# Mutating an antibody Fv against a MerR-type domain protein

The target is an HTH merR-type domain-containing protein from Candidatus Raymondbacteria bacterium RIFOXYD12_FULL_49_13, possibly just one domain of it.

Target sequence: MTFAEKINPTTQSYSTQEIAEGLKMPAEMINKLKRIGLITPELLSDDHYSFKTVKFIEQYWSANAAKMLNVKP

Starting antibody Fv: VH: EVQLVESGGGVVQPGGSLRLSCAVSGFTSGNYSMHWVRQAPGKGLDWVSLITDDGSDTYYADSVKGRFTISRDSSKNSLYLQMNSLRTEDTALYYCAKFRLYLTYDGNSLIVIWGQGTMVTVSS VL: DIQMTQSPSSLSASVGDRVTITCRASQSISSIVNWYQQKPGKAPKLLIYVNSNLESGVPSRFSGSGSGTDFTLTISSLQPEDFATYYCQQLWFATWTFGPGTKVDIK

Computed backbone of the complex, before any changes:
């Protein structure tokens, strides 16, 4: 069961830290995805993301983690 | 609302340099990345470079690393591409683009806005 | 890095035909594939984003599907204004990777 399958669908937003812990990914990598425009918080002043965005991050991370951790620009 | 206008293209010899500009007008909230994408005459689209909205991170295609530098000046609302050590294979129409993906339970949107391009020709 | 292929590279079709264009990524990834239409002398125009979302103002005859490594753009009934080149685009972290394009010509 993936992290996205385990989270409660009735929870409408998730903090950067909650996502990082749940997906076992660096919080700074989530911030990089935000800065490059791939993810956008529900409220721009609030680093909380929709369930849809969490599912996207999970799918993206599971497919790309090794590349994301090891690639230098 | 948001418009991108590229400039600075021209004809240059191999080994030469050019600086492209992208003037960004209009305002959008949120984090956007800015990109350069090129298209050689009669060929497909070729991604060149990205800079983050705050300018903190830059990324380059392997074919241009070490030769091209992306930058921005938020006070002038402008994006730049410094191109050095130009080669004939760099000949292309260069587009700037603005990008953000937004996924919410209320709906999805992708904002991708392209300029019209500026032509760079590298020939001896 | 991710490489994209498109099939076919070109096709000829008549108005009213159903057209299917496929795009394949070199690696199994979830799955931001966008589709663009480009006409000569114009910037690319977004049609489909994140595999299956139709861009505002794009006719409903355009649809997208796919996951993993295989993605499809379908035009259910080709119209005269649809003769153009179509590109898929994969987003990998900071990098955009475009397919080589599929040219759709009038038969």
């Amino acid at each position: 069961m993936t992290f996205a399958e385990k989270i409660n669908p009735t929870t409408q937003s998730y903090s950067t830290q909650e996502i990082a812990e749940g997906l076992k990914m660096p919080a700074e990598m989530i911030n990089k995805l935000k800065r490059i425009g791939l993810i956008t918080p529900e409220l721009l002043s609030d680093d909380h993301y929709s369930f849809k965005t969490v599912k996207f991050i999970e799918q993206y991370w599971s497919a790309n983690a090794a590349k994301m951790l090891n690639v230098k620009p | 609302e948001v418009q991108l206008v590229e400039s600075g293209g021209g004809v240059v010899q191999p080994g030469g340099s050019l600086r492209l500009s992208c003037a960004v007008s209009g305002f959008t909230s949120g984090n956007y990345s800015m990109h350069w994408v090129r298209q050689a005459p009669g060929k497909g689209l070729d991604w060149v470079s990205l800079i983050t909205d705050d300018g903190s991170d830059t990324y380059y295609a392997d074919s241009v690393k070490g030769r091209f530098t992306i930058s921005r000046d938020s006070s002038k609302n402008s994006l730049y591409l410094q191109m050095n050590s130009l080669r004939t294979e760099d000949t292309a129409l260069y587009y700037c683009a603005k990008f953000r993906l937004y996924l919410t339970y209320d709906g999805n949107s992708l904002i991708v806005i392209w300029g019209q391009g500026t032509m760079v020709t590298v020939s001896s | 890095d991710i490489q994209m292929t498109q099939s076919p590279s070109s096709l000829s079709a008549s108005v009213g035909d159903r057209v299917t264009i496929t795009c394949r990524a070199s690696q199994s990834i979830s799955s931001i594939v966008n589709w663009y239409q480009q006409k000569p002398g114009k910037a690319p125009k977004l049609l489909i984003y994140v595999n299956s979302n139709l861009e505002s103002g794009v006719p409903s005859r355009f649809s997208g599907s796919g996951s993993g490594t295989d993605f499809t753009l379908t035009i259910s009934s080709l119209q005269p204004e649809d003769f153009a080149t179509y590109y898929c685009q994969q987003l990998w972290f900071a990098t955009w990777t475009f397919g080589p394009g599929t040219k759709v010509d009038i038969k």

The site includes helical target residues such as R35, I36, F56 and Y60, and loop residues such as G37, L38, T40 and E42. Numbering runs sequentially along each chain rather than following an antibody scheme.

Nothing here is measured: all structures and effects on binding are a model's predictions. Each round is compared with the reference, the best design so far.

## Round 1: light-chain A94->P

What does proline do in CDR-L3?

Prediction: Computed binding is about the same, and the starting design remains the reference. Alanine touches target I36, whereas proline touches target V71. A few contacts elsewhere disappear at no evident cost.

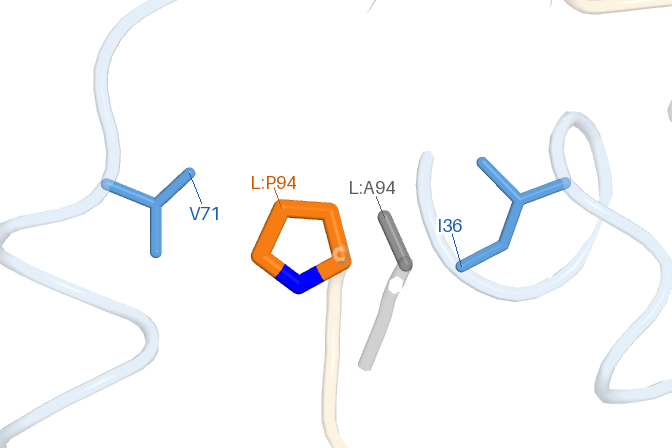
Light-chain A94->P, with the old side chain gray, the new one orange, and target I36 and V71 blue. Each close-up shows one of several predicted models, with close polar atoms joined by dashes; only those that persist from model to model count as bonds in the text.

## Round 2: light-chain F93->S

What happens when serine replaces this CDR-L3 ring?

Prediction: Computed binding goes down sharply, and the reference stands. Phenylalanine nestles among target M29, K32, L33, I36 and M68, with a backbone hydrogen bond to target Y60. With serine, the model cannot place the antibody reliably. A small polar group probably cannot fill this largely hydrophobic patch.

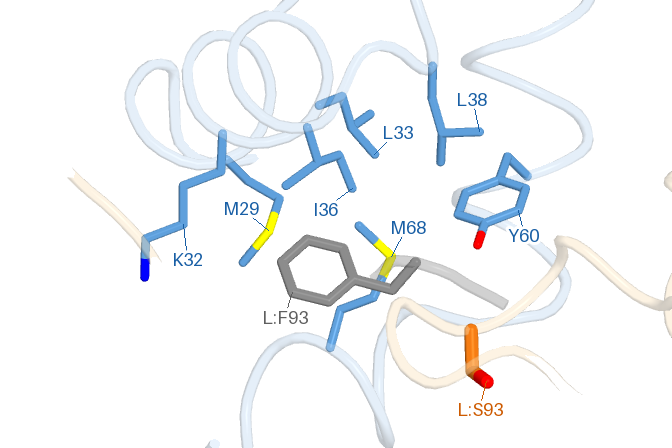
Light-chain F93->S, overlaid on the reference pose, with target M29, L33, I36, Y60 and M68.

## Round 3: light-chain I32->L and L91->F

How do these hydrophobic exchanges fare?

Prediction: The calculation disfavors the pair, which is dropped. Light-chain position 32 still meets target F56 and Y60, and position 91 still meets target L38, but the latter loses its backbone hydrogen bond to target Y60. Altered shape may disturb the fit, though either mutation could be responsible.

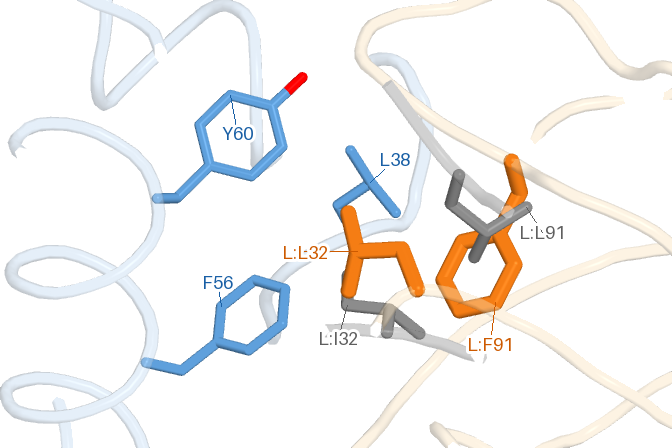
Light-chain I32->L and L91->F beside target L38, F56 and Y60.

## Round 4: heavy-chain Y102->R and T104->D

What follows from adding opposite charges to CDR-H3?

Prediction: Computed binding goes up, and this becomes the reference. Arginine keeps tyrosine's contact with target T40 but loses its hydrogen bond to the target E42 backbone. Aspartate trades threonine's backbone hydrogen bond to target K52 for a bond to target S50, and sits near the like charge of target E42. These mixed changes do not clearly explain the gain.

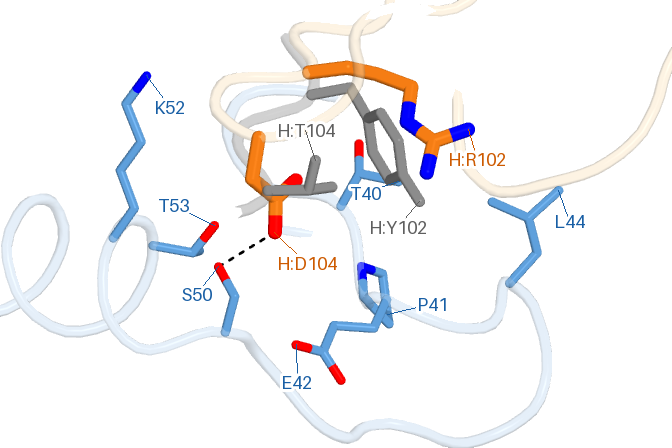
Heavy-chain Y102->R and T104->D near target T40, E42, S50 and K52.

## Round 5: heavy-chain Y59->M and light-chain I29->N

How does the interface respond to mutations in CDR-H2 and CDR-L1?

Prediction: Computed binding falls, so neither is kept. The tyrosine rests against target V71 and P73, while methionine finds no lasting partner. The isoleucine contacts target K67 and bonds through its backbone to target N64, while asparagine only grazes the surface. Lost packing on either chain could account for the drop.

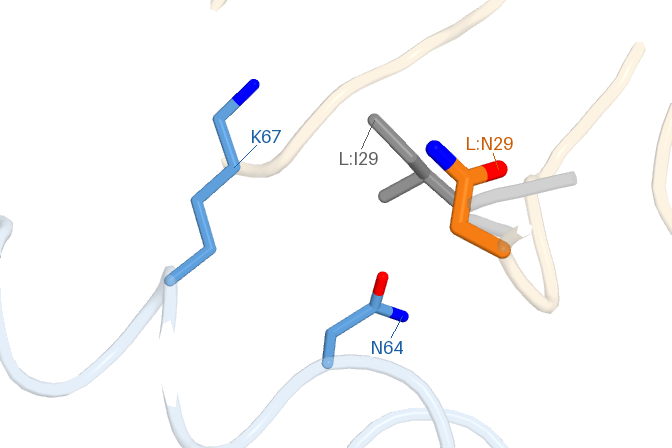
Light-chain I29->N beside target N64 and K67.

## Round 6: heavy-chain D104->T and light-chain A94->P

What if threonine returns alongside the proline?

Prediction: The calculation favors the pair, and both enter the reference. Threonine lies against target E42 and regains its backbone hydrogen bond to target K52, while proline again shifts contact from target I36 to V71. Since proline alone is neutral in round 1, relief of charge repulsion is a plausible cause, though this round does not separate the two.

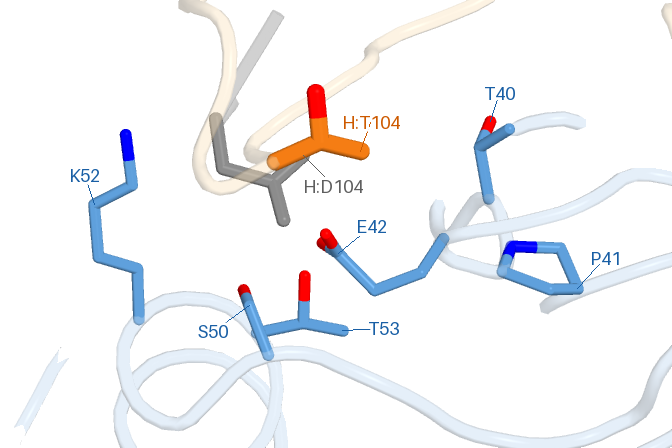
Heavy-chain D104->T near target E42, S50 and K52.

## Round 7: light-chain I32->V

Does shortening this side chain matter?

Prediction: Computed binding holds steady, and the reference is unchanged. Like isoleucine, valine reaches target F56 and Y60, so a smaller branched hydrophobic group appears sufficient for these rings.

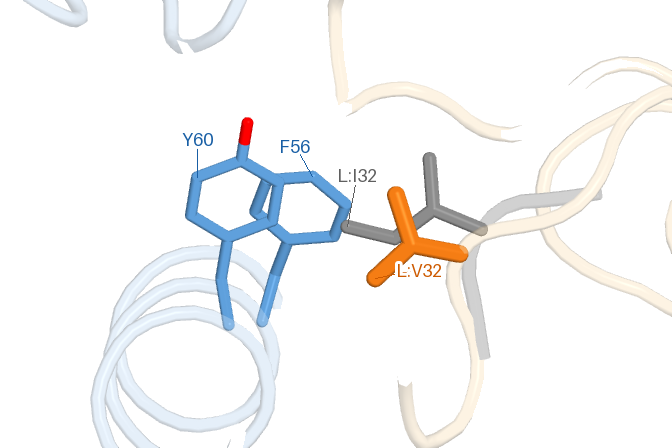
Light-chain I32->V beside target F56 and Y60.

## Round 8: heavy-chain Y32->K and R102->Y

What comes of placing lysine in CDR-H1 and tyrosine in CDR-H3?

Prediction: The pair is strongly disfavored by the calculation and is discarded. Heavy-chain Y32 skims target R35, I36 and G37, whereas lysine makes no stable contact. Either residue at heavy-chain position 102 touches target T40. Nearby, heavy-chain N31 loses target K34 and R35. Lysine may be repelled by that basic patch, and removing arginine may also cost, but their shares are unknown.

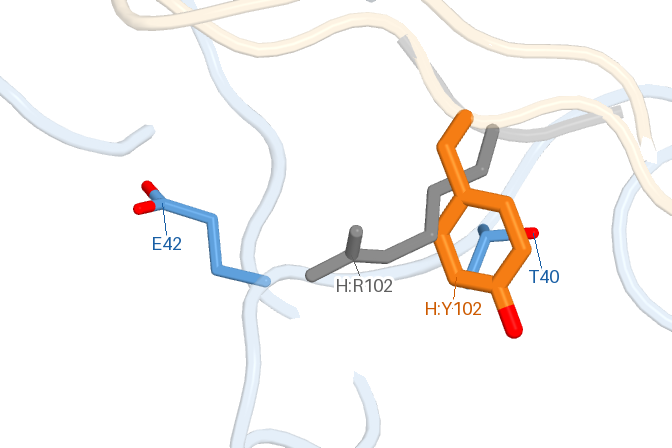
Heavy-chain R102->Y near target T40 and E42.

## Round 9: heavy-chain I111->E

What does an acidic residue do late in CDR-H3?

Prediction: Computed binding rises, and glutamate joins the reference. Neither side chain has a steady target contact, so direct contacts do not explain the result. An effect on loop shape or overall charge is possible.

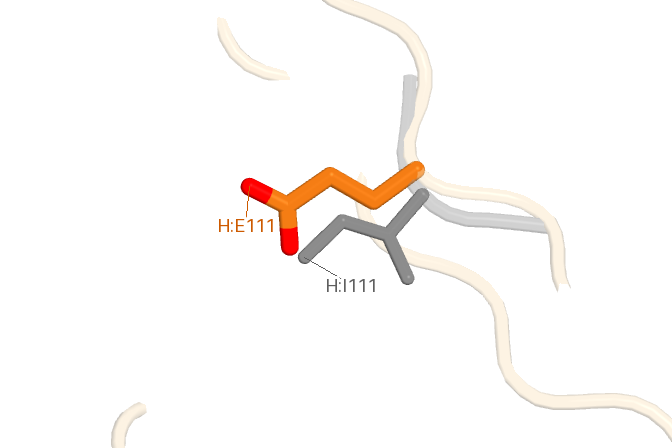
Heavy-chain I111->E, with no target residue close enough to draw.

## Round 10: heavy-chain Y32->W and T104->H

How do larger aromatic side chains fare here?

Prediction: Computed binding goes down, and the reference stays. Tryptophan, like tyrosine, hardly reaches the target. Histidine keeps threonine's contact with target E42 and adds target S50 and K52, but neighboring heavy-chain Y105 loses hydrogen bonds to target Q12 and E42. That disturbance may outweigh the additions, although neither mutation is tested alone.

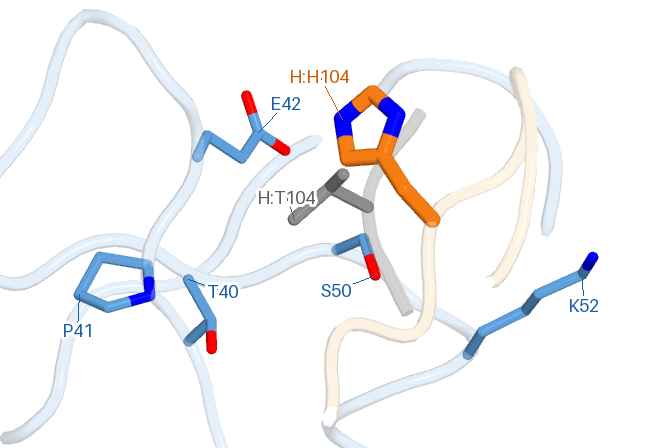
Heavy-chain T104->H near target E42, S50 and K52.

## Round 11: heavy-chain L101->F and light-chain F93->Q

What if CDR-H3 takes a phenylalanine and CDR-L3 a glutamine?

Prediction: Computed binding drops steeply, and both are left behind. Heavy-chain F101 preserves leucine's contacts. Light-chain Q93 offers only a hydrogen bond to target K67, replacing broad packing that includes target I36, Y60, M68 and V71. Together with round 2, this suggests that losing the ring is costly, without clearing the heavy-chain mutation.

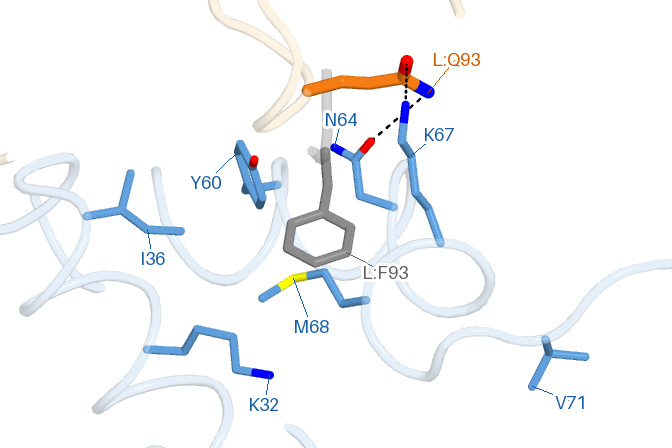
Light-chain F93->Q among target I36, Y60, K67, M68 and V71.

## Round 12: heavy-chain N31->I

What does a hydrophobic residue do at this CDR-H1 position?

Prediction: The calculation shows no clear preference, so asparagine stays. Isoleucine keeps the contact with target K34 and adds target R35. Lying against these flexible, charged side chains probably yields little.

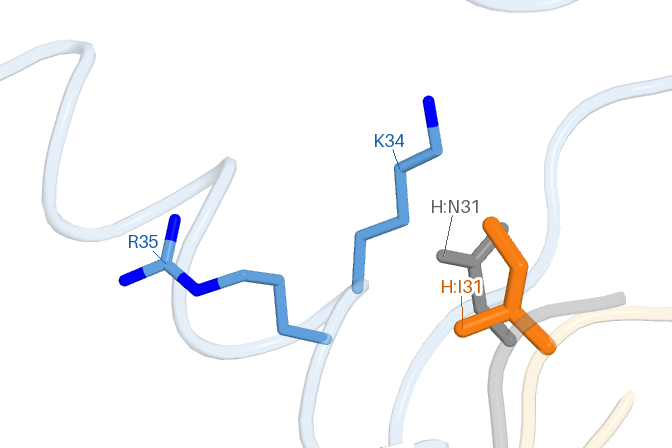
Heavy-chain N31->I beside target K34 and R35.

## Round 13: heavy-chain L101->S

How does serine compare with leucine in CDR-H3?

Prediction: The calculation heavily disfavors serine, and leucine is retained. Backbone hydrogen bonds to target G37 and T40 persist, as does contact with target L38, but serine does not reach target F56. Hydrophobic bulk seems to matter here even when the backbone bonds are intact.

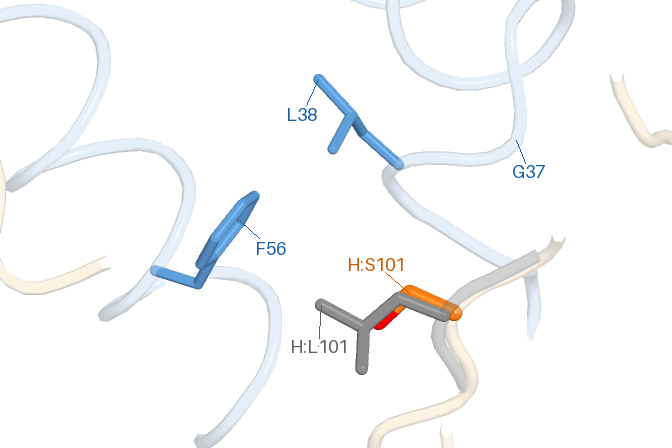
Heavy-chain L101->S with target G37, L38 and F56.

## Round 14: light-chain S31->F

What follows from adding a ring to CDR-L1?

Prediction: Computed binding is essentially level, and the reference stands. Both serine and phenylalanine merely brush target Q59, suggesting a rim position where extra bulk finds little to cover.

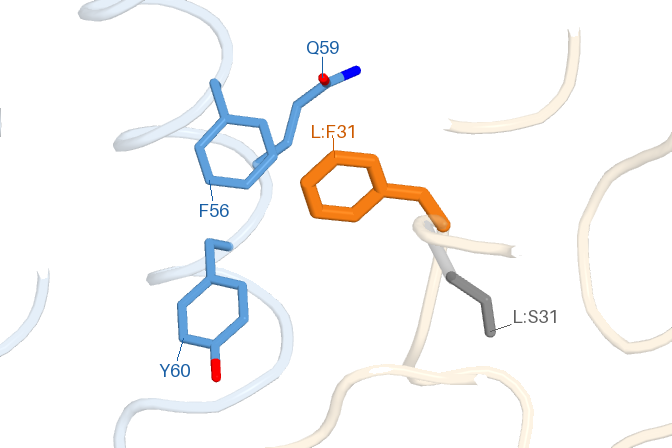
Light-chain S31->F near target F56, Q59 and Y60.

## Round 15: light-chain I32->N

How does a polar side chain of similar size fare?

Prediction: Computed binding declines, and isoleucine stays. In the reference it sits against target F56 and Q59, while asparagine makes only glancing contact with target F56 and Y60. An amide probably suits this aromatic surface less well than isoleucine or valine does.

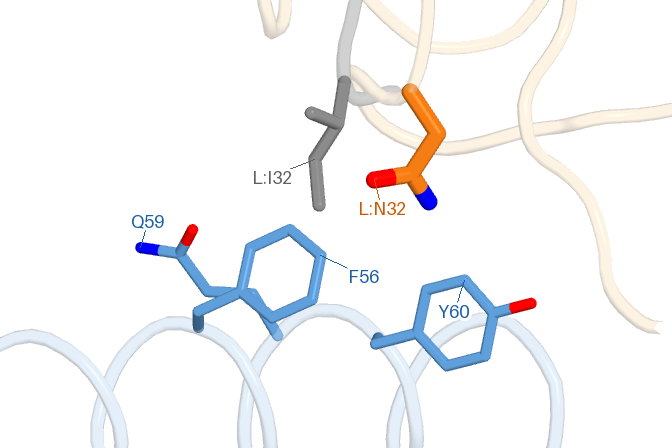
Light-chain I32->N beside target F56, Q59 and Y60.

## The resulting design

The best design is the reference set in round 9, carrying heavy-chain Y102->R and I111->E and light-chain A94->P. Its computed binding is far above that of the start, and its interface is predicted with confidence.

Final sequence: VH: EVQLVESGGGVVQPGGSLRLSCAVSGFTSGNYSMHWVRQAPGKGLDWVSLITDDGSDTYYADSVKGRFTISRDSSKNSLYLQMNSLRTEDTALYYCAKFRLRLTYDGNSLEVIWGQGTMVTVSS VL: DIQMTQSPSSLSASVGDRVTITCRASQSISSIVNWYQQKPGKAPKLLIYVNSNLESGVPSRFSGSGSGTDFTLTISSLQPEDFATYYCQQLWFPTWTFGPGTKVDIK

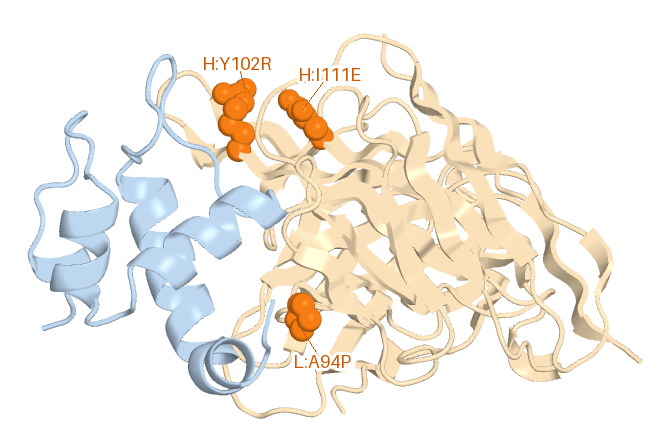
The final complex, with the target pale blue, the binder pale orange and side chains that differ from the start as orange spheres.

## What this target wants

The predictions favor hydrophobic cover for target I36, L38, F56, Y60 and M68: an aromatic ring at light-chain 93, leucine-like bulk at heavy-chain 101, and isoleucine or valine at light-chain 32. Polar replacements at these positions are disfavored.

Around this core, the favored model has CDR-H3 backbone hydrogen bonds to target G37, T40, S50 and T53, heavy-chain Y105 against target Q12 and E42, and salt bridges from heavy-chain D57 to target K32 and R35. Heavy-chain D57 and Y105 are never mutated, so their importance is inferred from contacts alone.

The calculation also favors heavy-chain E111 and R102, though contacts explain neither. The arginine is the only difference between the neutral design of round 1 and the improved one of round 6. More tentatively, since the evidence comes from paired mutations, the predictions favor keeping heavy-chain Y32, Y59 and T104 and light-chain I29 and L91, and avoiding acidic or bulky residues at heavy-chain 104, beside target E42.